Q: The target is a DhaK domain-containing protein from Vibrionaceae: MAKDSKDISVKSRLKEFEQTHQDNIVIQWDPLVVFRHPHYQKNKVALVSGGGSGHEPLHAGFVGEGMLDAACPGEIFTSPSPDQITSAIHQSDTGKGVLLIVKNYQGDRMNFEIAAELSESDTLMVLVNDDATQSDRDSARGLAGVVVVEKMLGAAAERGLTLEALAELGDDIVSRTRTIGVAFSTCSFRKMAGSLESHEVEYGVGIHGELGISRIPRSPINVLIPKMIDDILQSLEAASSQPILMVNGLGAALASDLDLALEEAQKVLAEKGMPVARTLVGTFATTLDTDGISLTVVDARPEWIELWDSPATTPALAIG

The starting design is a 63-residue minibinder: MKLSKSKKLAKEFVKEEFLSGNKPYLYEVFKDKDGNPVYIVLVKIDGKKRIYEFYKGKKKRLI

A model of the two together, with the target as the first chain:
Amino acid sequence: MAKDSKDISVKSRLKEFEQTHQDNIVIQWDPLVVFRHPHYQKNKVALVSGGGSGHEPLHAGFVGEGMLDAACPGEIFTSPSPDQITSAIHQSDTGKGVLLIVKNYQGDRMNFEIAAELSESDTLMVLVNDDATQSDRDSARGLAGVVVVEKMLGAAAERGLTLEALAELGDDIVSRTRTIGVAFSTCSFRKMAGSLESHEVEYGVGIHGELGISRIPRSPINVLIPKMIDDILQSLEAASSQPILMVNGLGAALASDLDLALEEAQKVLAEKGMPVARTLVGTFATTLDTDGISLTVVDARPEWIELWDSPATTPALAIG
Amino acid sequence: MKLSKSKKLAKEFVKEEFLSGNKPYLYEVFKDKDGNPVYIVLVKIDGKKRIYEFYKGKKKRLI
């Protein structure tokens, strides 16, 4: 079912996605929006997200019962337009308001803000800025931690929380979620200067193939993972005794490498007195064909474990 | 929030184009060699594209 095509057309990818997942989602083609299948719509606050294409399954793969009500796919690495976002808001709002889950990039912020300002619906915004390599939260990028936010807010919305309560919960979850990515190869879409040397890794990458904060020597997993965990925990300032851990492939990482990273990260966290309460491993928020991984640690409040365990049925994630 | 004159102009222009029935959006933001922000707005009209630059407080149509 995976394509070998070098075709990066948003439309082409979504046609295959539609055929594979027609029980879970419905696609509106103009303006382009992916919606939760009508069988799973409920009278609740609607969750709407979106972003540039090229990160699949993020975000369209998380549309469904227990997670998103709609996702707006932009062009490759390019924010969705206000036209797409206003349509998603209008079509999803049941009268309980719409929560916008927005990754912290200038284009996404502006286009979602404009759509919210132009909409007649009640809206609030949760800004996802989980990048651990940035000390200034206002400028920190939104990375794979958005999957965590979508999962737990999805559960809370299904339980009937109000728009204001969801926004407060979302901000709290974001504040306790940190992510670091590492790339072992340069994304083929990017035309950046200099290919990554075979003895190096790009440390602190985002999901757009942009430069990380540094290039460091290629290291064994038992050196790299502890460094990533240490930097994440330093960014969190406080540590949960039972965190949630997500290991995410950036596109080309092998499942066996993700499993090894998961094992090492769990070991490192346990050694620090923080045995992992829940895990998620897979390829969720990608940078096209980038060979790399990211780790996300959630300094979870005990009550959030029930949100994490709550049922979800989406193309990319099924729980319960 | 950045209070760039160019950012304000770009945002207001996107809102104006949307209300006019066109399909605008902030397409790209980057900095010139001196660190000044450049905002690129794309407007889709009947299958065609118009591209605008908001830079150093001025709007300029590129395409």
């Amino acid at each position: 079912m995976a394509k070998d095509s070098k075709d990066i057309s948003v439309k082409s990818r979504l046609k295959e996605f539609e055929q594979t997942h027609q029980d879970n989602i419905v696609i509106q083609w103009d303006p382009l929006v992916v919606f939760r299948h009508p069988h799973y719509q409920k009278n609740k606050v609607a969750l709407v997200s979106g972003g540039g294409s090229g990160h699949e399954p993020l975000h369209a793969g998380f549309v469904g019962e227990g997670m998103l009500d709609a996702a707006c796919p932009g062009e490759i690495f390019t924010s969705p337009s206000p036209d797409q976002i206003t349509s998603a808001i209008h079509q999803s709002d049941t009268g309980k308001g719409v929560l916008l889950i927005v990754k912290n990039y200038q284009g996404d912020r502006m286009n979602f803000e404009i759509a919210a300002e132009l909409s007649e619906s009640d809206t609030l915004m949760v800004l996802v800025n989980d990048d651990a390599t940035q000390s200034d939260r206002d400028s920190a990028r939104g990375l794979a931690g958005v999957v965590v936010v979508e999962k737990m807010l999805g559960a809370a919305a299904e339980r009937g929380l109000t728009l204001e309560a969801l926004a407060e919960l979302g901000d709290d979850i974001v504040s306790r979620t940190r992510t670091i990515g590492v790339a072992f190869s340069t994304c083929s879409f990017r035309k950046m200067a200099g290919s990554l040397e075979s003895h190096e890794v790009e440390y602190g990458v985002g999901i757009h193939g942009e430069l990380g904060i540094s290039r460091i020597p290629r290291s064994p997993i038992n050196v790299l993972i502890p460094k990533m965990i240490d930097d994440i925990l330093q960014s969190l300032e406080a540590a949960s005794s039972q965190p949630i851990l997500m290991v995410n492939g950036l596109g080309a990482a092998l499942a066996s490498d993700l499993d090894l990273a998961l094992e090492e990260a769990q070991k490192v966290l346990a050694e620090k007195g923080m045995p992992v309460a829940r895990t998620l491993v897979g390829t969720f928020a990608t940078t096209l064909d980038t060979d790399g991984i990211s780790l996300t640690v959630v300094d979870a409040r005990p009550e959030w474990i029930e949100l994490w365990d709550s049922p979800a049925t989406t193309p990319a994630l099924a729980i319960g | 929030m950045k209070l760039s004159k160019s950012k304000k102009l770009a945002k207001e222009f996107v809102k104006e184009e949307f209300l006019s029935g066109n399909k605008p959006y902030l397409y790209e933001v980057f900095k010139d060699k001196d660190g000044n922000p450049v905002y690129i707005v794309l407007v889709k009209i009947d299958g065609k594209k118009r591209i605008y630059e908001f830079y150093k407080g001025k709007k300029k149509r590129l395409i």

Where do they meet?

A: The binder's first helix lies against the target's Met110, Ile114 and Leu118, with lysines reaching the target's Glu113 and Glu117. Its first strand runs past the target's Asp30, Asp83, Ser81, Thr78 and Gln106. All structures and outcomes here are computed predictions, not laboratory measurements.

Q: Does Lys11→Arg make this a weaker binder?

A: Not weaker, just equivalent in the prediction. In the binder's first helix, arginine still rests on the target's Met110 and Ile114 and pairs with Glu117, though the Glu113 salt bridge goes. The starting design remains the current lead.

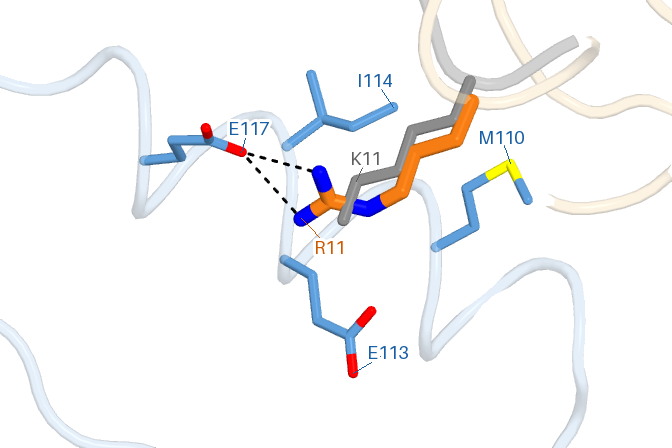
Lys11→Arg, with the old side chain gray, the new one orange, and target residues Met110, Glu113, Ile114 and Glu117 blue. Throughout, dashed lines are the polar contacts of just the one model drawn; a bond that most other predictions lack is treated as absent in the text.

Q: Is the Tyr25→Phe candidate better than the current lead?

A: Yes, it is predicted to bind better, and it becomes the lead. This strand residue keeps its contact with the target's Ser81 and loses the one with Thr78. The contacts don't explain the gain, though a hydroxyl may be costly to bury here.

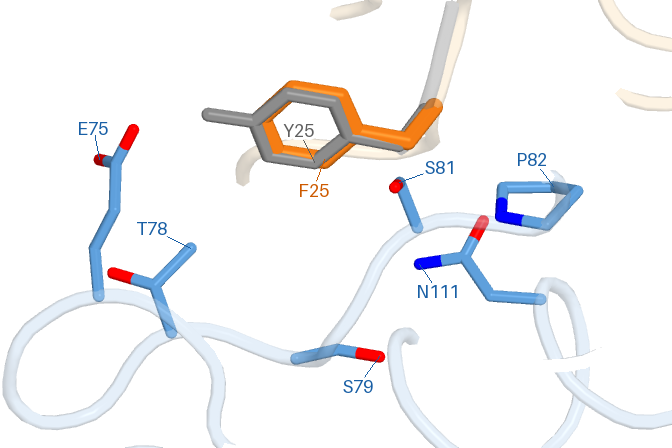
Tyr25→Phe beside the target's Glu75, Thr78, Ser81 and Asn111.

Q: Is binding increased, decreased or unchanged by Lys11→Arg + Phe25→Tyr + Lys49→Gln?

A: Decreased, as modelled. Arg11 lacks the bridge to the target's Glu113, Tyr25 stays on its Ser81, and Gln49, in the binder's third strand, gives up a bridge to its Asp4. Undoing the earlier gain plausibly contributes, but the effects are not separated.

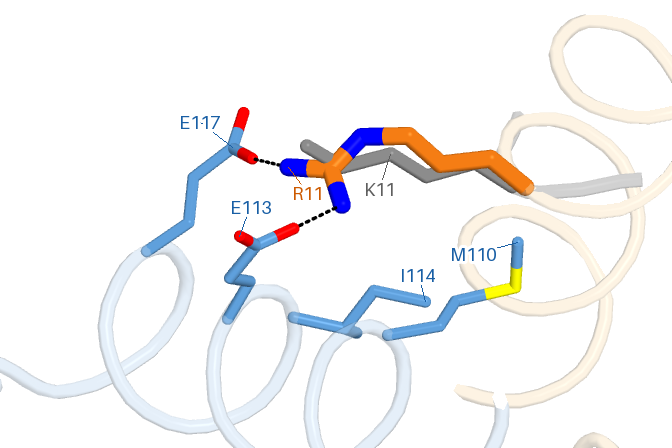
Lys11→Arg among the target's Met110, Glu113, Ile114 and Glu117.

Q: Should I expect Lys23→Arg to leave binding intact, or change it?

A: Expect it intact, so the lead stays. In the binder's first strand, lysine pairs with the target's Asp30, while arginine's broader charged group also reaches Asp83. An extra salt bridge need not bring a net gain.

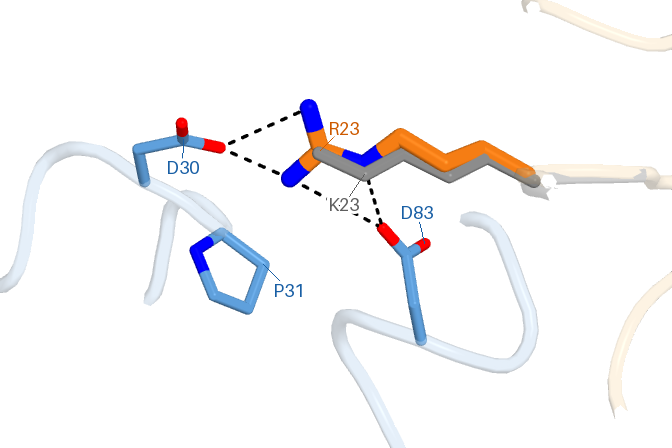
Lys23→Arg near the target's Asp30, Pro31 and Asp83.

Q: Does Lys7→Glu weaken the binder?

A: Yes, predicted binding is weaker. This helix residue trades contact with the target's Met110 for a bridge to Arg109, while the binder's Ala10 picks up Met110 and its Tyr39 hydrogen-bonds to the target's Gln106. Despite those gains, negative charge may sit poorly near a target helix carrying Glu113 and Glu117.

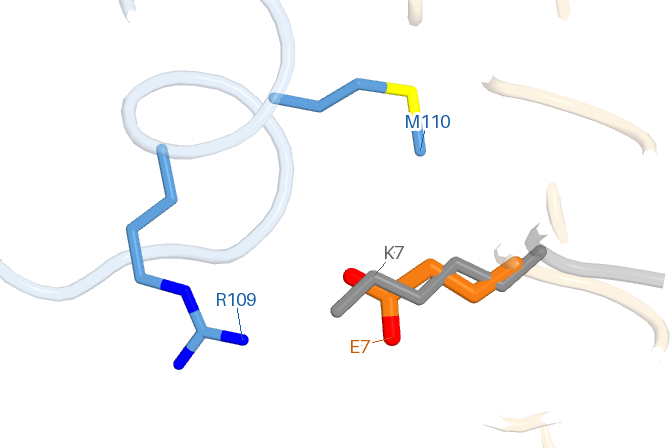
Lys7→Glu beside the target's Arg109 and Met110.

Q: Does Leu19→Phe improve on the current lead?

A: No, it is modelled as a poorer binder. Both side chains touch the target's Leu118, but along the binder's helix, Lys15 comes off the target's Ile114 and Phe18 off its Pro82. The bulkier ring may unseat its neighbours.

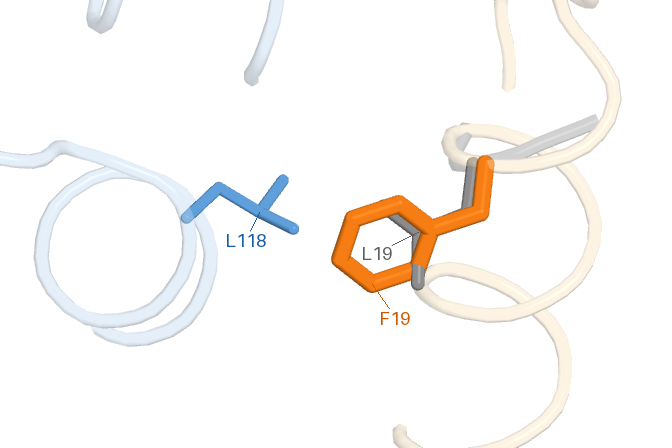
Leu19→Phe next to the target's Leu118.

Q: How would you classify the effect of Lys7→Glu + Lys23→Gln?

A: A large predicted decrease. Glu7 stays against the target's Met110, while Gln23 replaces the bridge to the target's Asp30 with a hydrogen bond to Asp83. The drop exceeds that of Lys7→Glu alone, suggesting that positive charge at binder position 23 matters.

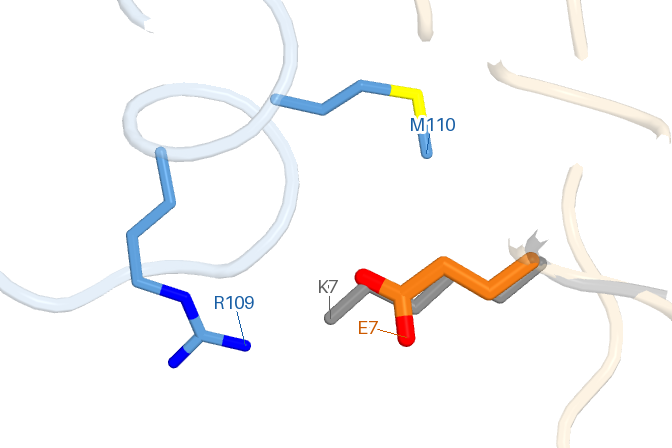
Lys7→Glu with the target's Arg109 and Met110.

Q: Would Lys7→Glu + Phe25→Tyr preserve binding or alter it?

A: Alter it for the worse, by prediction. Glu7 still touches the target's Met110, and Tyr25 keeps the target's Ser81 while adding a hydrogen bond to Glu75. That bond does not rescue two separately disfavored residues.

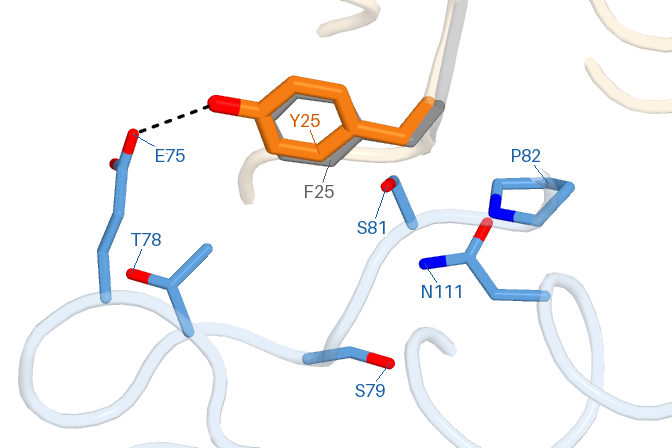
Phe25→Tyr near the target's Glu75, Thr78, Ser81 and Asn111.

Q: Is the binder weaker with Leu19→Asp?

A: Yes, it is predicted to be far weaker. Leucine lies against the target's Leu118, but with aspartate the binder cannot be placed reliably, so its contacts are unknown. Burying a charge against that nonpolar side chain is probably costly.

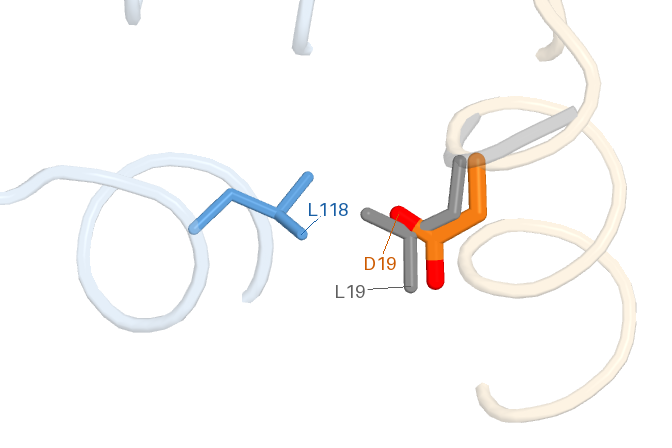
Leu19→Asp with the target's Leu118.

Q: Does Lys7→Glu + Lys8→Glu bind better than the current lead?

A: No, its computed binding is poorer. Glu7 retains contact with the target's Met110, and its helix neighbour at position 8 has no lasting target contact either way. The result resembles Lys7→Glu alone and again fits a charge penalty.

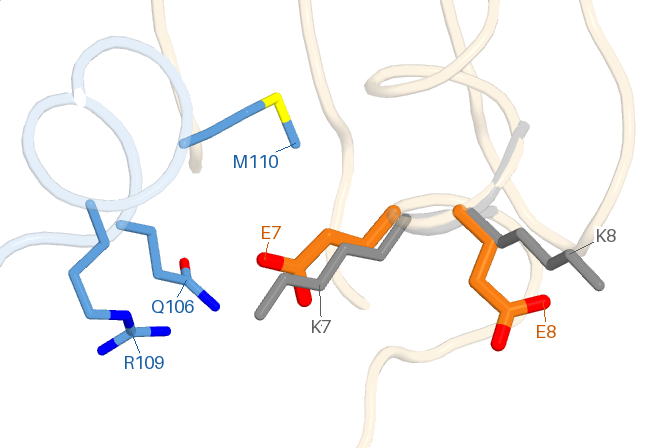
Lys7→Glu + Lys8→Glu with the target's Gln106, Arg109 and Met110.

Q: Does binding rise, fall or hold with Lys23→Gln + Phe25→Tyr + Val29→Asn?

A: It is predicted to fall sharply. In the lead, these strand residues meet the target's Asp30, Ser81 and Gln106 respectively. The candidate has no dependable bound arrangement, and no single substitution can take the blame.

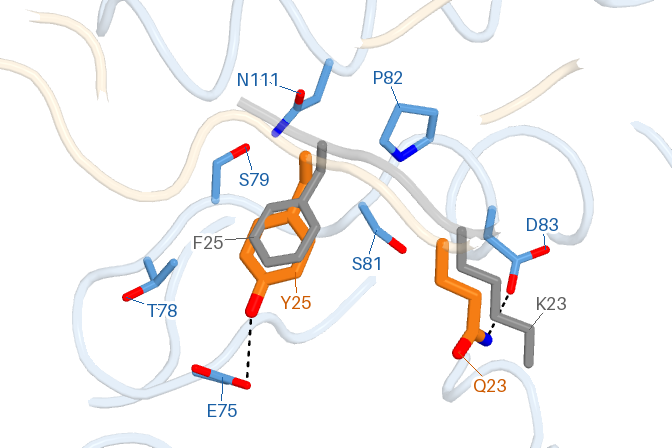
Phe25→Tyr + Lys23→Gln with the target's Glu75, Thr78, Ser81 and Asp83.

Q: Should Lys11→Arg + Val14→Ile + Lys23→Arg leave binding intact, or change it?

A: Expect a change for the better, and all three carry forward. Arg11 keeps both bridges to the target's glutamates, Ile14 sits on the target's Ile114 as valine does, and Arg23 bridges the target's Asp30 and Asp83 while leaning on the latter. The binder's Phe18 also gains the target's Thr86. Each arginine is neutral alone, so a snugger fit from isoleucine is plausible, but the substitutions may act together.

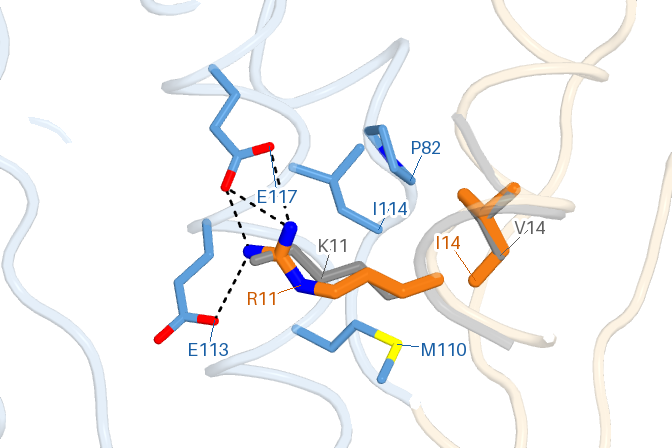
Lys11→Arg + Val14→Ile among the target's Pro82, Met110, Glu113, Ile114 and Glu117.

Q: Does Arg11→Phe + Phe25→Tyr + Val29→Gln make a weaker binder?

A: Yes, weaker as modelled. Phe11 covers the same target helix but cannot form salt bridges with Glu113 and Glu117. Tyr25 adds the target's Glu75 and Thr78, and Gln29 keeps its Gln106. The lost bridges and restored hydroxyl are both plausible causes.

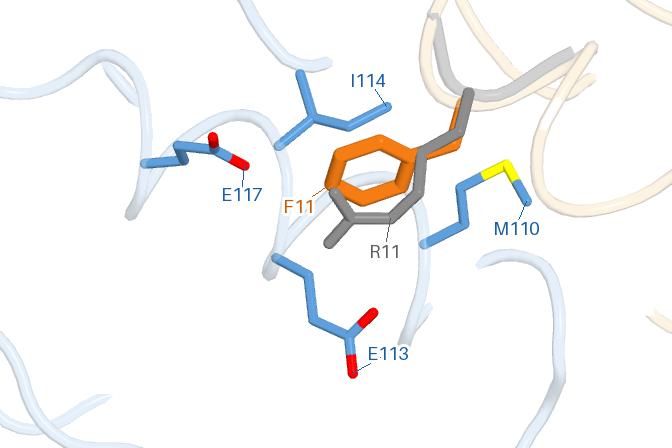
Arg11→Phe beside the target's Met110, Glu113, Ile114 and Glu117.

Q: Is Phe25→Met + Lys31→Tyr better than the current lead?

A: Yes, it is the better binder by prediction and takes the lead. Met25 keeps the target's Ser81, and along the same strand Tyr31 hydrogen-bonds to the target's Gln106, where lysine has no stable partner. The binder's Lys44 loses its bridge to the target's Glu75. Either the flexible methionine or the new bond could account for the gain.

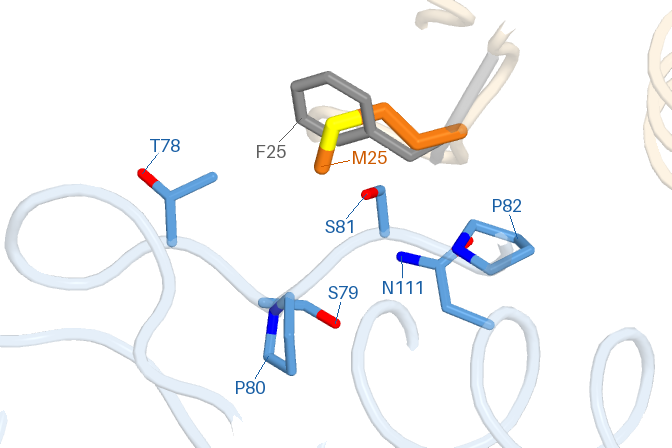
Phe25→Met near the target's Thr78, Pro80, Ser81 and Asn111.

Q: Is binding increased, decreased or unchanged with Arg23→Val + Met25→Thr?

A: Decreased, in the prediction. Val23 touches the target's Asp83 but forfeits both salt bridges. Thr25 keeps the target's Ser81 and hydrogen-bonds to Asn111, apparently too little to offset the lost charge or the shorter, more polar side chain.

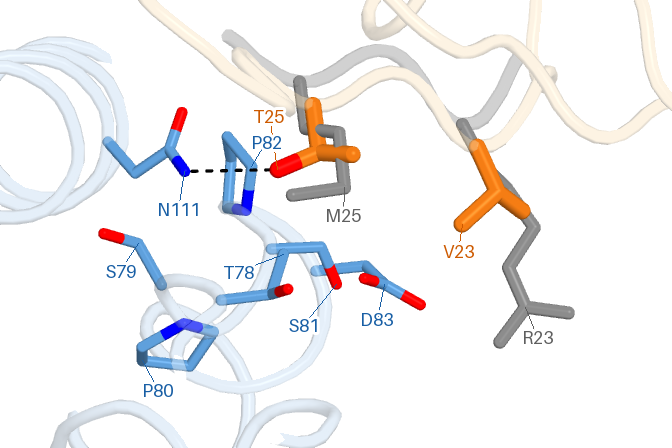
Met25→Thr + Arg23→Val beside the target's Ser81, Asp83 and Asn111.

Q: Would Arg11→Lys leave binding intact, or change it?

A: Predicted binding stays intact, and the lead is kept. Lysine makes the same contacts with the target's Met110, Glu113, Ile114 and Glu117, although the binder's Arg23 no longer leans on the target's Asp83. Either long, positive side chain seems to serve.

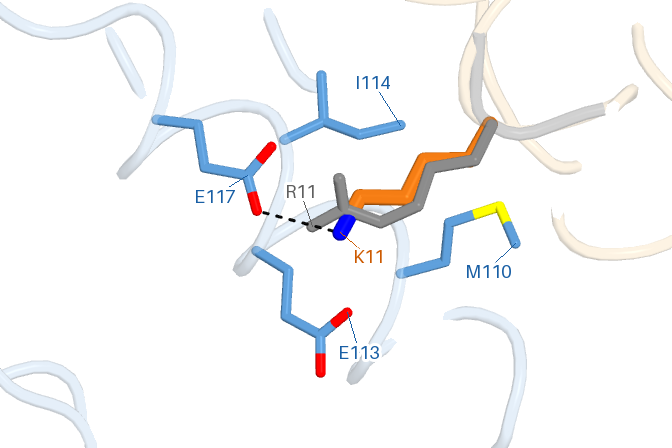
Arg11→Lys among the target's Met110, Glu113, Ile114 and Glu117.

Q: Which design is best overall?

A: The one carrying Lys11→Arg + Val14→Ile + Lys23→Arg + Tyr25→Met + Lys31→Tyr, predicted to bind far better than the start: MKLSKSKKLAREFIKEEFLSGNRPMLYEVFYDKDGNPVYIVLVKIDGKKRIYEFYKGKKKRLI

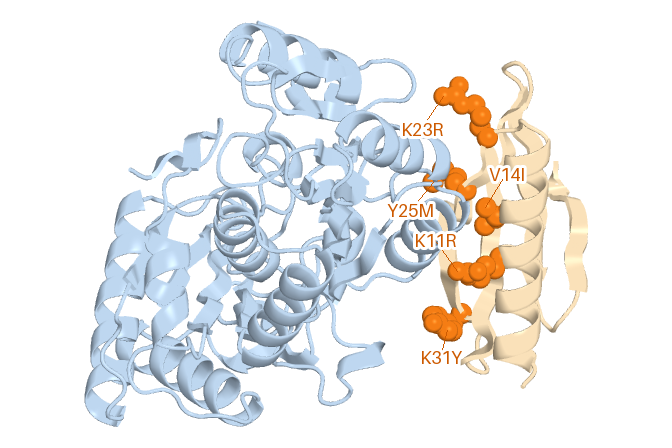
The final complex, with the target pale blue, the binder pale orange and side chains that differ from the start as orange spheres.

Q: What does this target want from a binder?

A: The predictions favor a helix that covers the target's Met110, Ile114 and Leu118 with nonpolar surface and offers positive charge to the neighbouring glutamates. On the binder, that means lysine at 7, lysine or arginine at 11, and leucine at 19, with Ile14 favored in combination. Along the strand, they favor a positive residue at 23 for the target's aspartates and a nonpolar one at 25, either phenylalanine or methionine together with Tyr31. The binder's Lys15, Phe18, Leu26 and Tyr27 also carry the interface but are never varied, and Val29 is never varied alone.

They disfavor glutamate at binder position 7, aspartate or a bulky ring at 19, tyrosine at 25, and combinations that remove the charge at 11 or 23, even when new hydrogen bonds appear.